User: The target is type III pantothenate kinase (coaX) from Pseudoalteromonas translucida: MKLLIDVGNTSLKAKLWQNEQVQACDLNNLPWHAITHVIYACVGRSELLNAILAQAAFNSISCFEAKVTKTLGGLTCAYEHFNNLGIDRWLALIASFTLYPNKACIVVDAGTATTIDVLNCDGQHLGGWILPGLDLMTRSLTQNTQRVFDDENTPFTNQLGINTPNGLKNGALVATIGAINQAKPYLNDKNTQIIFAGGYGSLLQQQFKESIFDPMLVIKGLNYWYELDENSNKL

The starting antibody Fv is: VH: EVQLVQSGAEVKKPGSSVKVSCKASGGTFSSYAISWVRQAPGQGLEWMGVIIPIFGTANYAQKFQGRVTITADESTSTAYMELSSLRSEDTAVYYCARDRYDSSGYYFDYWGQGTLVTVSS VL: NFMLTQPHSVSESPGKTVTISCTRSSGSIASNYVQWYQQRPGSAPTTVIYEDNQRPSGVPDRFSGSIDSSSNSASLTISGLKTEDEADYYCQSYDSSNHYVVFGGGTKLTVL

The two are predicted to dock like this:
């Protein structure tokens, strides 16, 4: 089985991969005797990741760090300076390309930031957008204006707000929905798959008919990255 | 500020054992590696081994295999090094060092003050 | 396992520049990061260079590190030598294949 590790800016997510399925793991009780590979992505420093990598080395287990490339299999990165694309966005694109072959995709990761990436049916990444996430949108106003306040019990909806918490929350949601809809004209395919990941992915998915929520999208991307990467196949 | 405070100097007879402690403060203990390095009088630095406290796994330099035991107690943020079957050649200053271990290799960002162990008949 | 070889001693006058070499016996010096430690008599070592050429906070910029792949060596360079720089200096790397920390033999720097 493989150990898959995604280190974001605020948290570490670790899962096991076996039988083409993601499985839960306990970092304090990893089955090192059954783990054959450690595949990871990291956007910053993590002392916990370093400890895991050291333990893998003690068990003679090979570790592989995912990197952005201009191309991978039939997938092509839009960025000329491809290393400037976040590794999490690249992994989400890899997963979408692998899981929905020959489909145009709009890939939305709704976390601390909301990222929107456009992938055509030929495997060409056309680019995308980075927005503040829903919570960051609301906090930017409550922290930077005197009359805007938040109510944590007020839901995000697509309705017009008739009080300040509704206006704030619903405005953030409507702005995000609007950005996703503006991605659609870049694709000439009415059979476009919209794929949501991240903590607000389920909420956003509910606003789009026939879209998919996959909370493990980036983690699956780590596995598919390893399977497609020419350098890992030489090991 | 990270600090590593070691136990005091010890005088031991040949054939006995010594256990040196290293208490960490001012940082996360369980996620950093702790290495033990010794220095005989007038000699260079010699790596003895390492522990990763969150996993409890230790790795030892071949020279010390079978004589050294490195352990950690997360509840007290303390690492221990025990060296058995002491010889006069084991007279040295023993250091603990915190290791910012990563995929690029080890480097020691903080060192304990050292513990002199004297082995004499 | 590989070894790191340093000159036993070097000396130079105050205000001058000294370079201390650290040569790797097998495999590439560039395969793993090299650290440099300063040890004054009776004191614990302190880091002066990490990750080949980086200085910890509080280390003067007259300390620099470099890698020379053609000679398979690392170097610590100290410019504007001061009497307080008189110490032992150790290079250190990591053997990723065998999971061991490797120290150089140390260099005694004398400032005359």
């Amino acid at each position: 089985m493989k150990l898959l590790i995604d280190v974001g800016n605020t948290s570490l997510k670790a899962k096991l991969w076996q039988n083409e399925q993601v499985q839960a793991c306990d970092l304090n009780n990893l089955p090192w005797h059954a783990i054959t590979h450690v595949i990871y992505a990291c956007v910053g420093r993590s002392e916990l990741l370093n400890a895991i990598l050291a333990q893998a080395a003690f068990n003679s287990i090979s570790c592989f760090e995912a990197k952005v490339t201009k191309t991978l299999g039939g997938l092509t990165c839009a960025y000329e300076h491809f290393n400037n694309l976040g590794i999490d966005r690249w992994l989400a694109l890899i997963a979408s390309f692998t899981l929905y072959p020959n489909k145009a995709c709009i890939v939305v990761d709704a976390g601390t930031a909301t990222t929107i990436d456009v992938l055509n049916c030929d495997g060409q990444h056309l680019g995308g957008w980075i927005l503040p996430g829903l919570d960051l949108m609301t906090r930017s106003l409550t922290q930077n204006t005197q009359r805007v306040f938040d109510d944590e019990n007020t839901p995000f909806t697509n309705q017009l707000g008739i009080n300040t918490p509704n206006g704030l929350k619903n405005g953030a949601l409507v702005a995000t929905i609007g950005a996703i809809n503006q991605a659609k004209p870049y694709l000439n395919d009415k059979n476009t798959q919209i794929i949501f990941a991240g903590g607000y992915g389920s909420l956003l998915q509910q606003q789009f008919k026939e879209s998919i929520f996959d909370p493990m999208l980036v983690i699956k991307g780590l596995n598919y990255w390893y399977e497609l990467d020419e350098n890992s196949n030489k090991l | 500020e990270v600090q590593l405070v070691q136990s005091g100097a010890e005088v031991k007879k040949p054939g006995s054992s010594v256990k040196v402690s290293c208490k960490a403060s001012g940082g996360t203990f369980s996620s950093y590696a702790i290495s033990w390095v010794r220095q005989a009088p007038g000699q260079g630095l010699e790596w003895m081994g390492v522990i990763i406290p969150i996993f409890g796994t230790a790795n030892y330099a071949q020279k010390f295999q079978g004589r050294v035991t490195i352990t950690a107690d997360e509840s007290t943020s303390t690492a221990y090094m025990e060296l058995s079957s002491l010889r006069s050649e084991d007279t040295a200053v023993y250091y603990c060092a915190r290791d910012r271990y990563d995929s690029s290799g080890y480097y020691f960002d903080y060192w304990g003050q050292g513990t002199l162990v004297t082995v004499s008949s | 396992n590989f070894m790191l070889t340093q000159p036993h001693s070097v000396s130079e006058s105050p205000g001058k520049t000294v370079t201390i070499s650290c040569t790797r016996s097998s495999g590439s010096i560039a395969s793993n990061y090299v650290q440099w430690y300063q040890q004054r008599p009776g004191s614990a070592p302190t880091t002066v260079i990490y990750e080949d050429n980086q200085r910890p906070s509080g280390v003067p910029d007259r300390f620099s590190g470099s890698i020379d792949s053609s000679s398979n060596s690392a170097s610590l360079t100290i410019s504007g030598l001061k009497t307080e720089d008189e110490a032992d200096y150790y290079c250190q790397s990591y053997d990723s294949s065998n999971h061991y920390v490797v120290f150089g033999g140390g260099t005694k720097l004398t400032v005359l």

What is the site like?

Expert: It is mostly helical. The target's stretch from Glu47 to Asn59 mixes hydrophobic and polar side chains, joined by Trp32 and the loop residues Leu27, Asn28, Leu30 and Ser60. The starting antibody has no reliable placement on the target. All structures and outcomes here come from a prediction model's assessment of the interface, without experimental confirmation. Numbering is sequential along each chain.

User: What do heavy-chain p.Arg100Tyr and p.Ser103Trp do?

Expert: This mutant ranks as poorly as the start, which remains the baseline. Both substitutions put aromatic rings into CDR-H3, but the pose stays too uncertain to assign contacts.

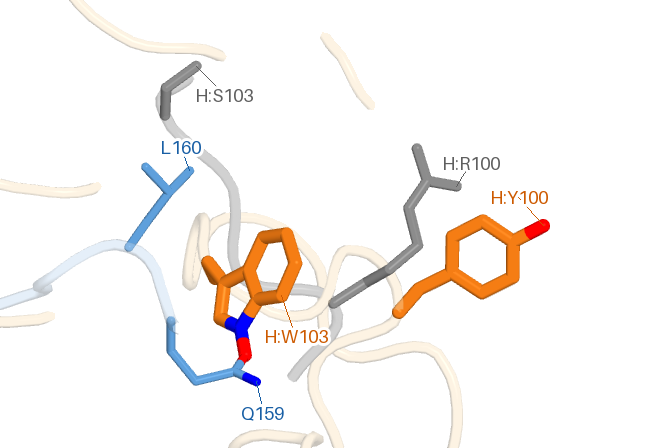
Heavy-chain p.Arg100Tyr and p.Ser103Trp near target Gln159 and Leu160, with the old binder overlaid on the new pose, old side chains gray, new ones orange and target residues blue. Each close-up shows one of several predicted models, with close polar atoms joined by dashes; only those that persist from model to model count as bonds in the text.

User: And heavy-chain p.Val50Arg, p.Arg100Tyr and p.Phe108Leu?

Expert: The combination ranks better and becomes the baseline. CDR-H2 gains a positive charge, while CDR-H3 loses one and has a smaller hydrophobic residue at 108. With the placement still unresolved, no contact explains the gain.

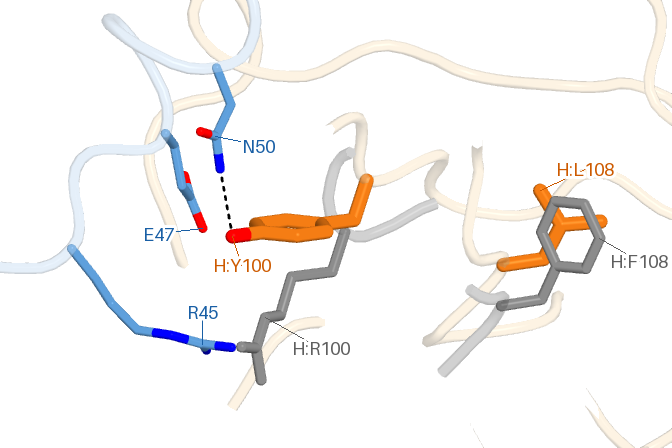
Heavy-chain p.Arg100Tyr and p.Phe108Leu with target Arg45, Glu47 and Asn50.

User: What about heavy-chain p.Ser30Ile with p.Arg50Val?

Expert: The pair is disfavored by the calculation. It makes CDR-H1 more hydrophobic and restores valine in CDR-H2, but neither pose is dependable enough to say why it loses.

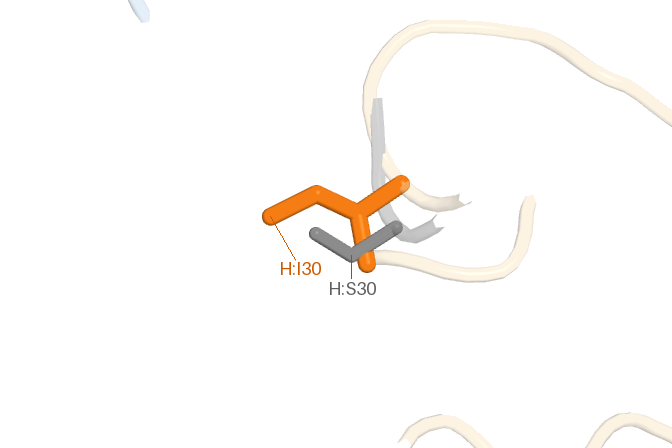
Heavy-chain p.Ser30Ile, with the old binder overlaid on the new pose and no target residue close enough to draw.

User: How do heavy-chain p.Ser31Tyr and p.Tyr101Met fare?

Expert: They underperform in silico. CDR-H1 gains a ring and CDR-H3 trades one for a flexible side chain, with no trustworthy contacts before or after.

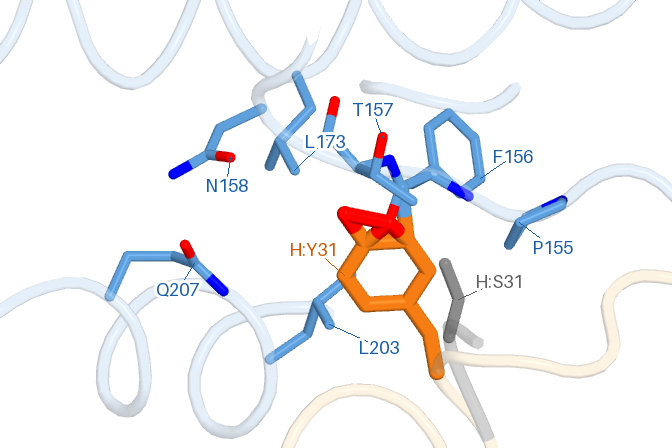
Heavy-chain p.Ser31Tyr near target Phe156, Leu173 and Leu203, with the old binder overlaid on the new pose.

User: Heavy-chain p.Ser31Trp, p.Ile52Ala and p.Tyr101Ile?

Expert: These are expected to hurt. They enlarge a CDR-H1 residue, trim one in CDR-H2 and again remove the ring at 101. Heavy-chain Tyr101 may be useful, but both mutants lacking it also add bulk at 31, and their poses are uncertain.

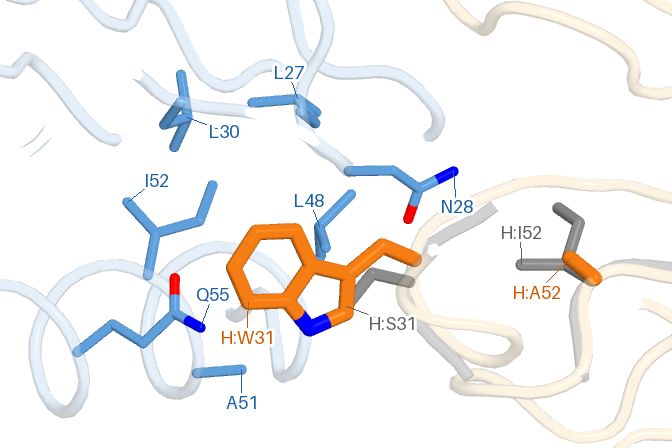
Heavy-chain p.Ser31Trp and p.Ile52Ala near target Leu30, Leu48, Ala51 and Gln55, with the old binder overlaid on the new pose.

User: What happens with heavy-chain p.Arg50Val and p.Tyr100Trp?

Expert: The mutant ranks worse, so the baseline stands. It removes a CDR-H2 charge and enlarges a CDR-H3 aromatic, but offers no reliable interface to interpret.

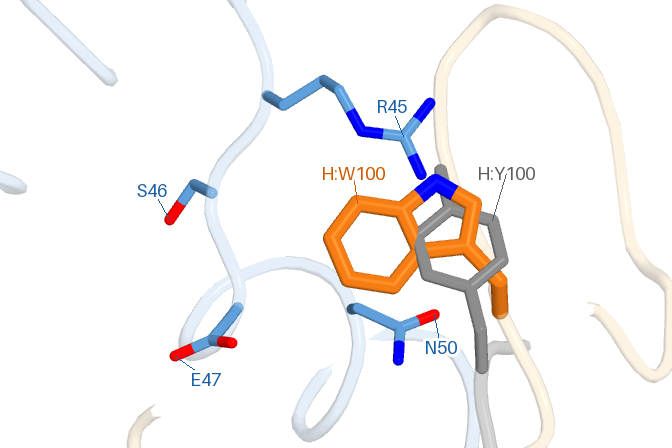
Heavy-chain p.Tyr100Trp with target Arg45, Ser46, Glu47 and Asn50.

User: And heavy-chain p.Arg50Val, p.Ser103Phe, p.Ser104Arg and p.Leu108Phe?

Expert: This set is favored by the calculation and becomes the baseline. A credible pose now emerges, with heavy-chain Val50 against target Phe58 and heavy-chain Phe103 against target Leu53, both hydrophobic pairings. Arg104 and Phe108 in CDR-H3 make no consistent contact. No substitution can take sole credit, and Val50 also appears in losing mutants.

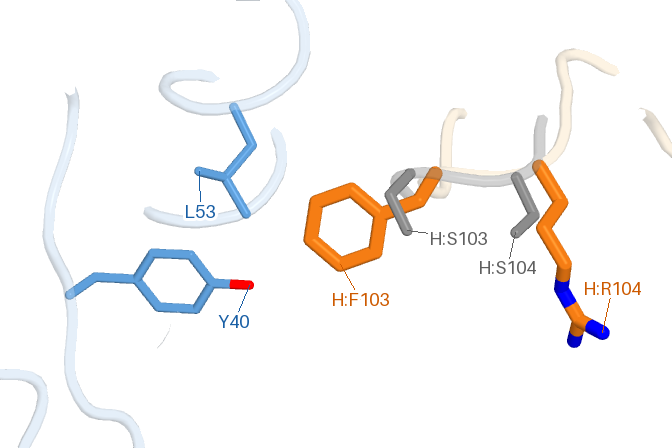
Heavy-chain p.Ser103Phe and p.Ser104Arg with target Tyr40 and Leu53.

User: What does heavy-chain p.Asn59Phe do alone?

Expert: It ranks worse and is dropped. In the baseline, this CDR-H2 asparagine rests against target Phe58; with phenylalanine, the pose becomes uncertain again. Pairing aromatic rings might seem attractive, but this position probably needs something smaller or more polar.

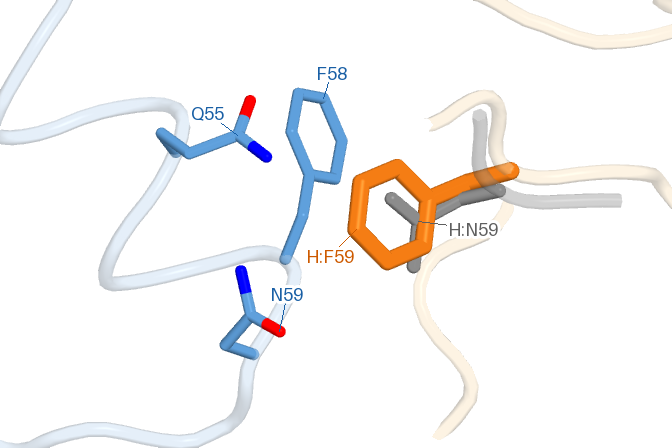
Heavy-chain p.Asn59Phe with target Gln55, Phe58 and Asn59.

User: How about heavy-chain p.Ser31Thr with p.Phe103Ser?

Expert: This mutant ranks far better and is the new baseline. In CDR-H1, Ser31 only grazes target Glu47 and Ala51, whereas Thr31 sits against target Leu48, plausibly helped by its extra methyl group. Heavy-chain position 103 gives up its contact with target Leu53, which therefore looks dispensable. Elsewhere, heavy-chain Phe55 meets target Leu30, and heavy-chain Asn59 gains hydrogen bonds to target Gln55 and Asn59. Either substitution, or both, could drive this wider adjustment.

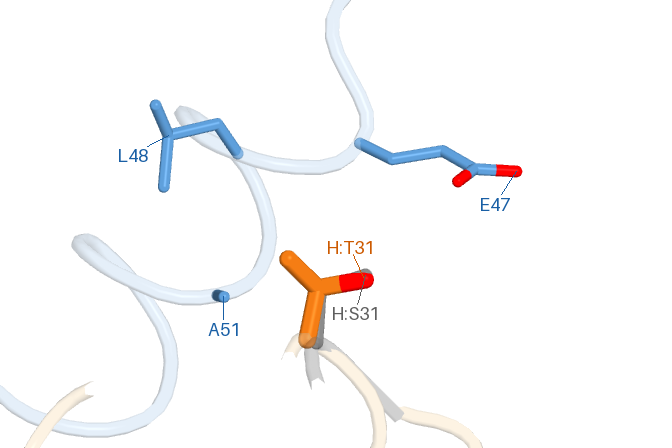
Heavy-chain p.Ser31Thr with target Glu47, Leu48 and Ala51.

User: Heavy-chain p.Ser30Arg, p.Arg104Ser and p.Phe108Leu?

Expert: They rank about level with the baseline and are not kept. None of these positions steadily touches the target before or after, which may explain their tolerance. Heavy-chain Thr31 adds a contact with target Ala51, without evident benefit.

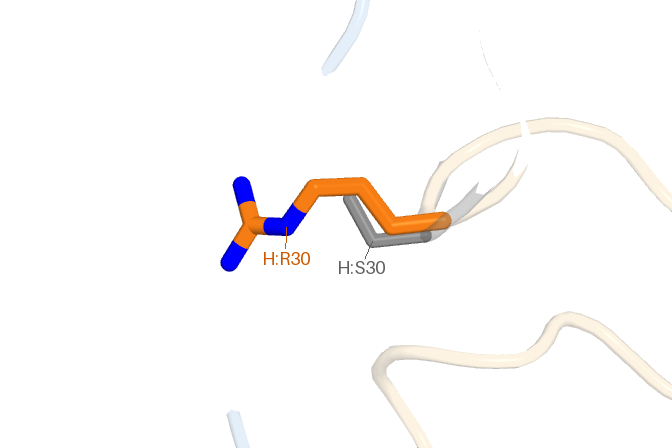
Heavy-chain p.Ser30Arg, with no target residue close enough to draw.

User: What of heavy-chain p.Thr31Ser, p.Arg104Ser and p.Tyr106Trp?

Expert: They are strongly disfavored by the calculation. Heavy-chain Ser31 merely brushes target Leu48, where threonine packs, and position 104 still has no stable partner. Trp106 in CDR-H3 keeps tyrosine's contact with target Phe58, but heavy-chain Asn59 loses its hydrogen bonds to target Gln55 and Asn59. Light-chain His99 loses its bond to target Ser60 while gaining contact with target Ala57. The bulkier ring may disturb its neighbors, though it is not tested alone.

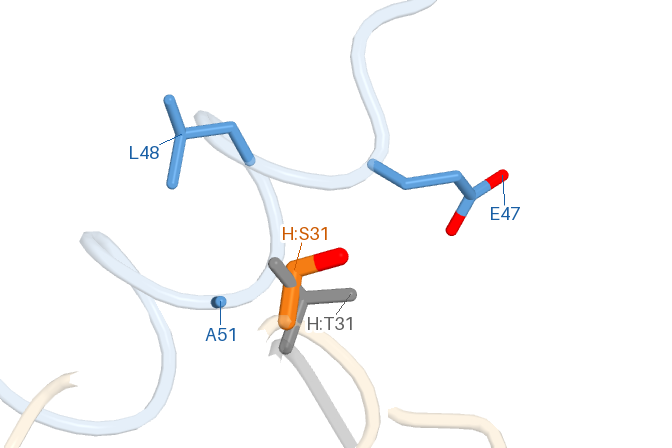
Heavy-chain p.Thr31Ser with target Glu47, Leu48 and Ala51.

User: And heavy-chain p.Thr31Ser, p.Asp99Ser and p.Ser103Thr?

Expert: The ranking is essentially unchanged, and the baseline stays. Heavy-chain Ser31 again gives up the packing on target Leu48, while CDR-H3 positions 99 and 103 have no lasting contact in either form. Serine at 31 and serine at 104 are thus each tolerated in other combinations, making Trp106 the likelier cause of the preceding drop.

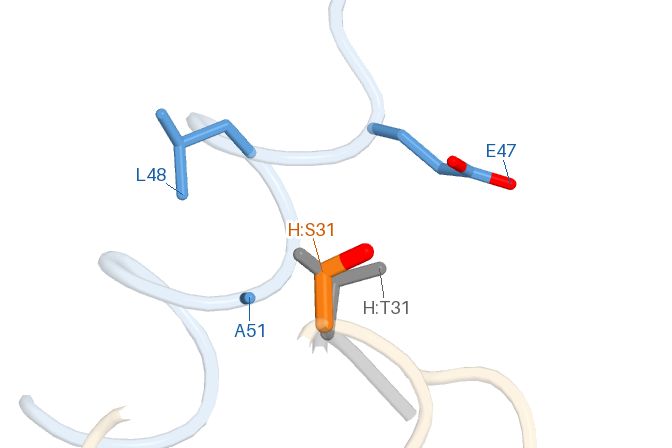
Heavy-chain p.Thr31Ser beside target Glu47, Leu48 and Ala51.

User: What do heavy-chain p.Asp102Ser and p.Tyr106Phe do?

Expert: They outperform the baseline in silico and are carried forward. Heavy-chain Tyr106 lies against target Phe58, and Phe106 reaches target Ala54 as well, so shedding the hydroxyl may suit this nonpolar patch. Heavy-chain position 102 has no regular contact either way, although losing its charge could contribute. In CDR-H1, Thr28 gains a hydrogen bond to target Glu47, and Thr31 now meets target Ala51.

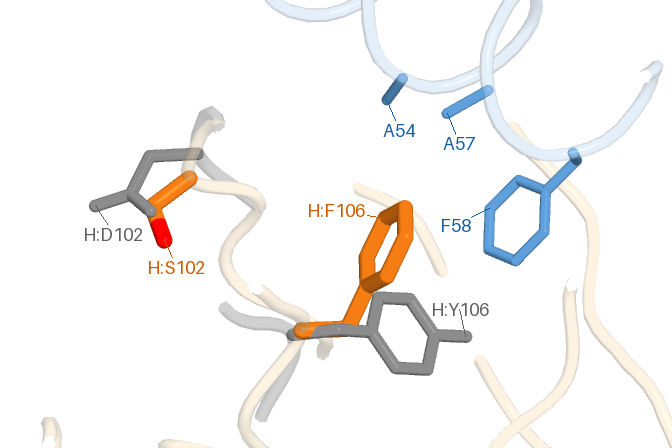
Heavy-chain p.Tyr106Phe and p.Asp102Ser with target Ala54, Ala57 and Phe58.

User: And heavy-chain p.Thr31Ile?

Expert: It ranks about the same, so threonine stays. Isoleucine contacts target Glu47 and Leu48 instead of Leu48 and Ala51. Hydrogen bonds disappear between heavy-chain Thr28 and target Glu47, heavy-chain Ile54 and target Asn28, and heavy-chain Asn59 and target Gln55. Either the larger hydrophobic side chain compensates, or those bonds matter little.

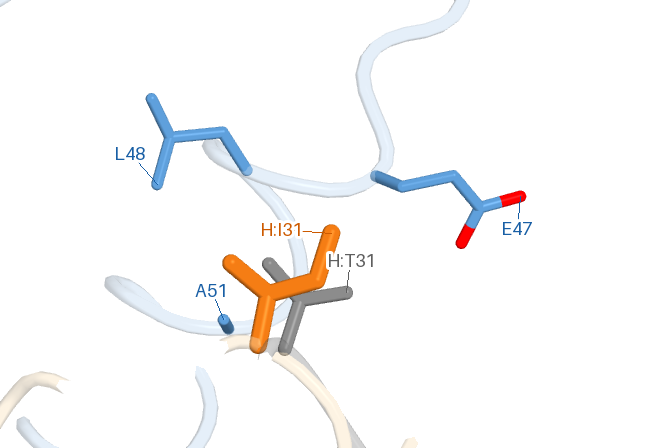
Heavy-chain p.Thr31Ile with target Glu47, Leu48 and Ala51.

User: Which design is best overall?

Expert: It carries heavy-chain p.Ser31Thr, p.Arg100Tyr, p.Asp102Ser, p.Ser104Arg and p.Tyr106Phe, with the light chain unchanged. It ranks far better than the start, and its predicted interface is moderately confident.

Its sequence is: VH: EVQLVQSGAEVKKPGSSVKVSCKASGGTFSTYAISWVRQAPGQGLEWMGVIIPIFGTANYAQKFQGRVTITADESTSTAYMELSSLRSEDTAVYYCARDYYSSRGFYFDYWGQGTLVTVSS VL: NFMLTQPHSVSESPGKTVTISCTRSSGSIASNYVQWYQQRPGSAPTTVIYEDNQRPSGVPDRFSGSIDSSSNSASLTISGLKTEDEADYYCQSYDSSNHYVVFGGGTKLTVL

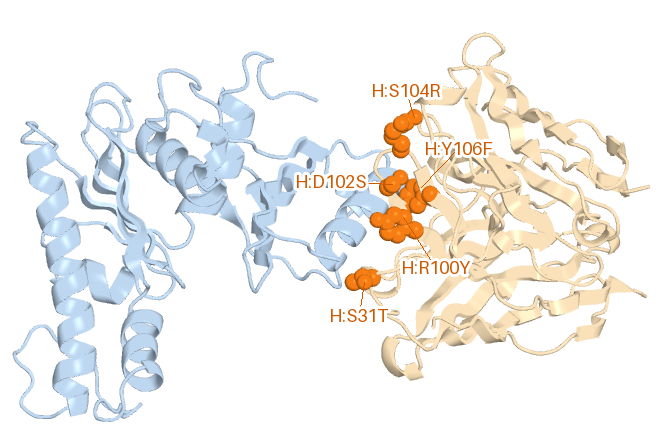
The whole final complex, with the target pale blue, the binder pale orange and side chains that differ from the start as orange spheres.

User: What does this target want from a binder?

Expert: The predictions favor hydrophobic coverage of its helical face. Heavy-chain Val50 and Phe106 meet target Phe58, while heavy-chain Tyr101 covers target Leu53, Ala54 and Ala57. Heavy-chain Ile52 and Phe55 gather around target Ala51 and Gln55. At heavy-chain 31, a modest branched residue, threonine or isoleucine, fits against target Leu48.

Polar side chains complete the modelled interface: heavy-chain Asn59 bonds to target Gln55 and the Phe58 backbone, and light-chain His99 to target Ser60 and the Ala57 backbone.

The predictions argue against phenylalanine at heavy-chain 59. More tentatively, since these changes come in combinations, they disfavor heavy-chain tryptophan at 106, and a large aromatic at 31 paired with the loss of Tyr101.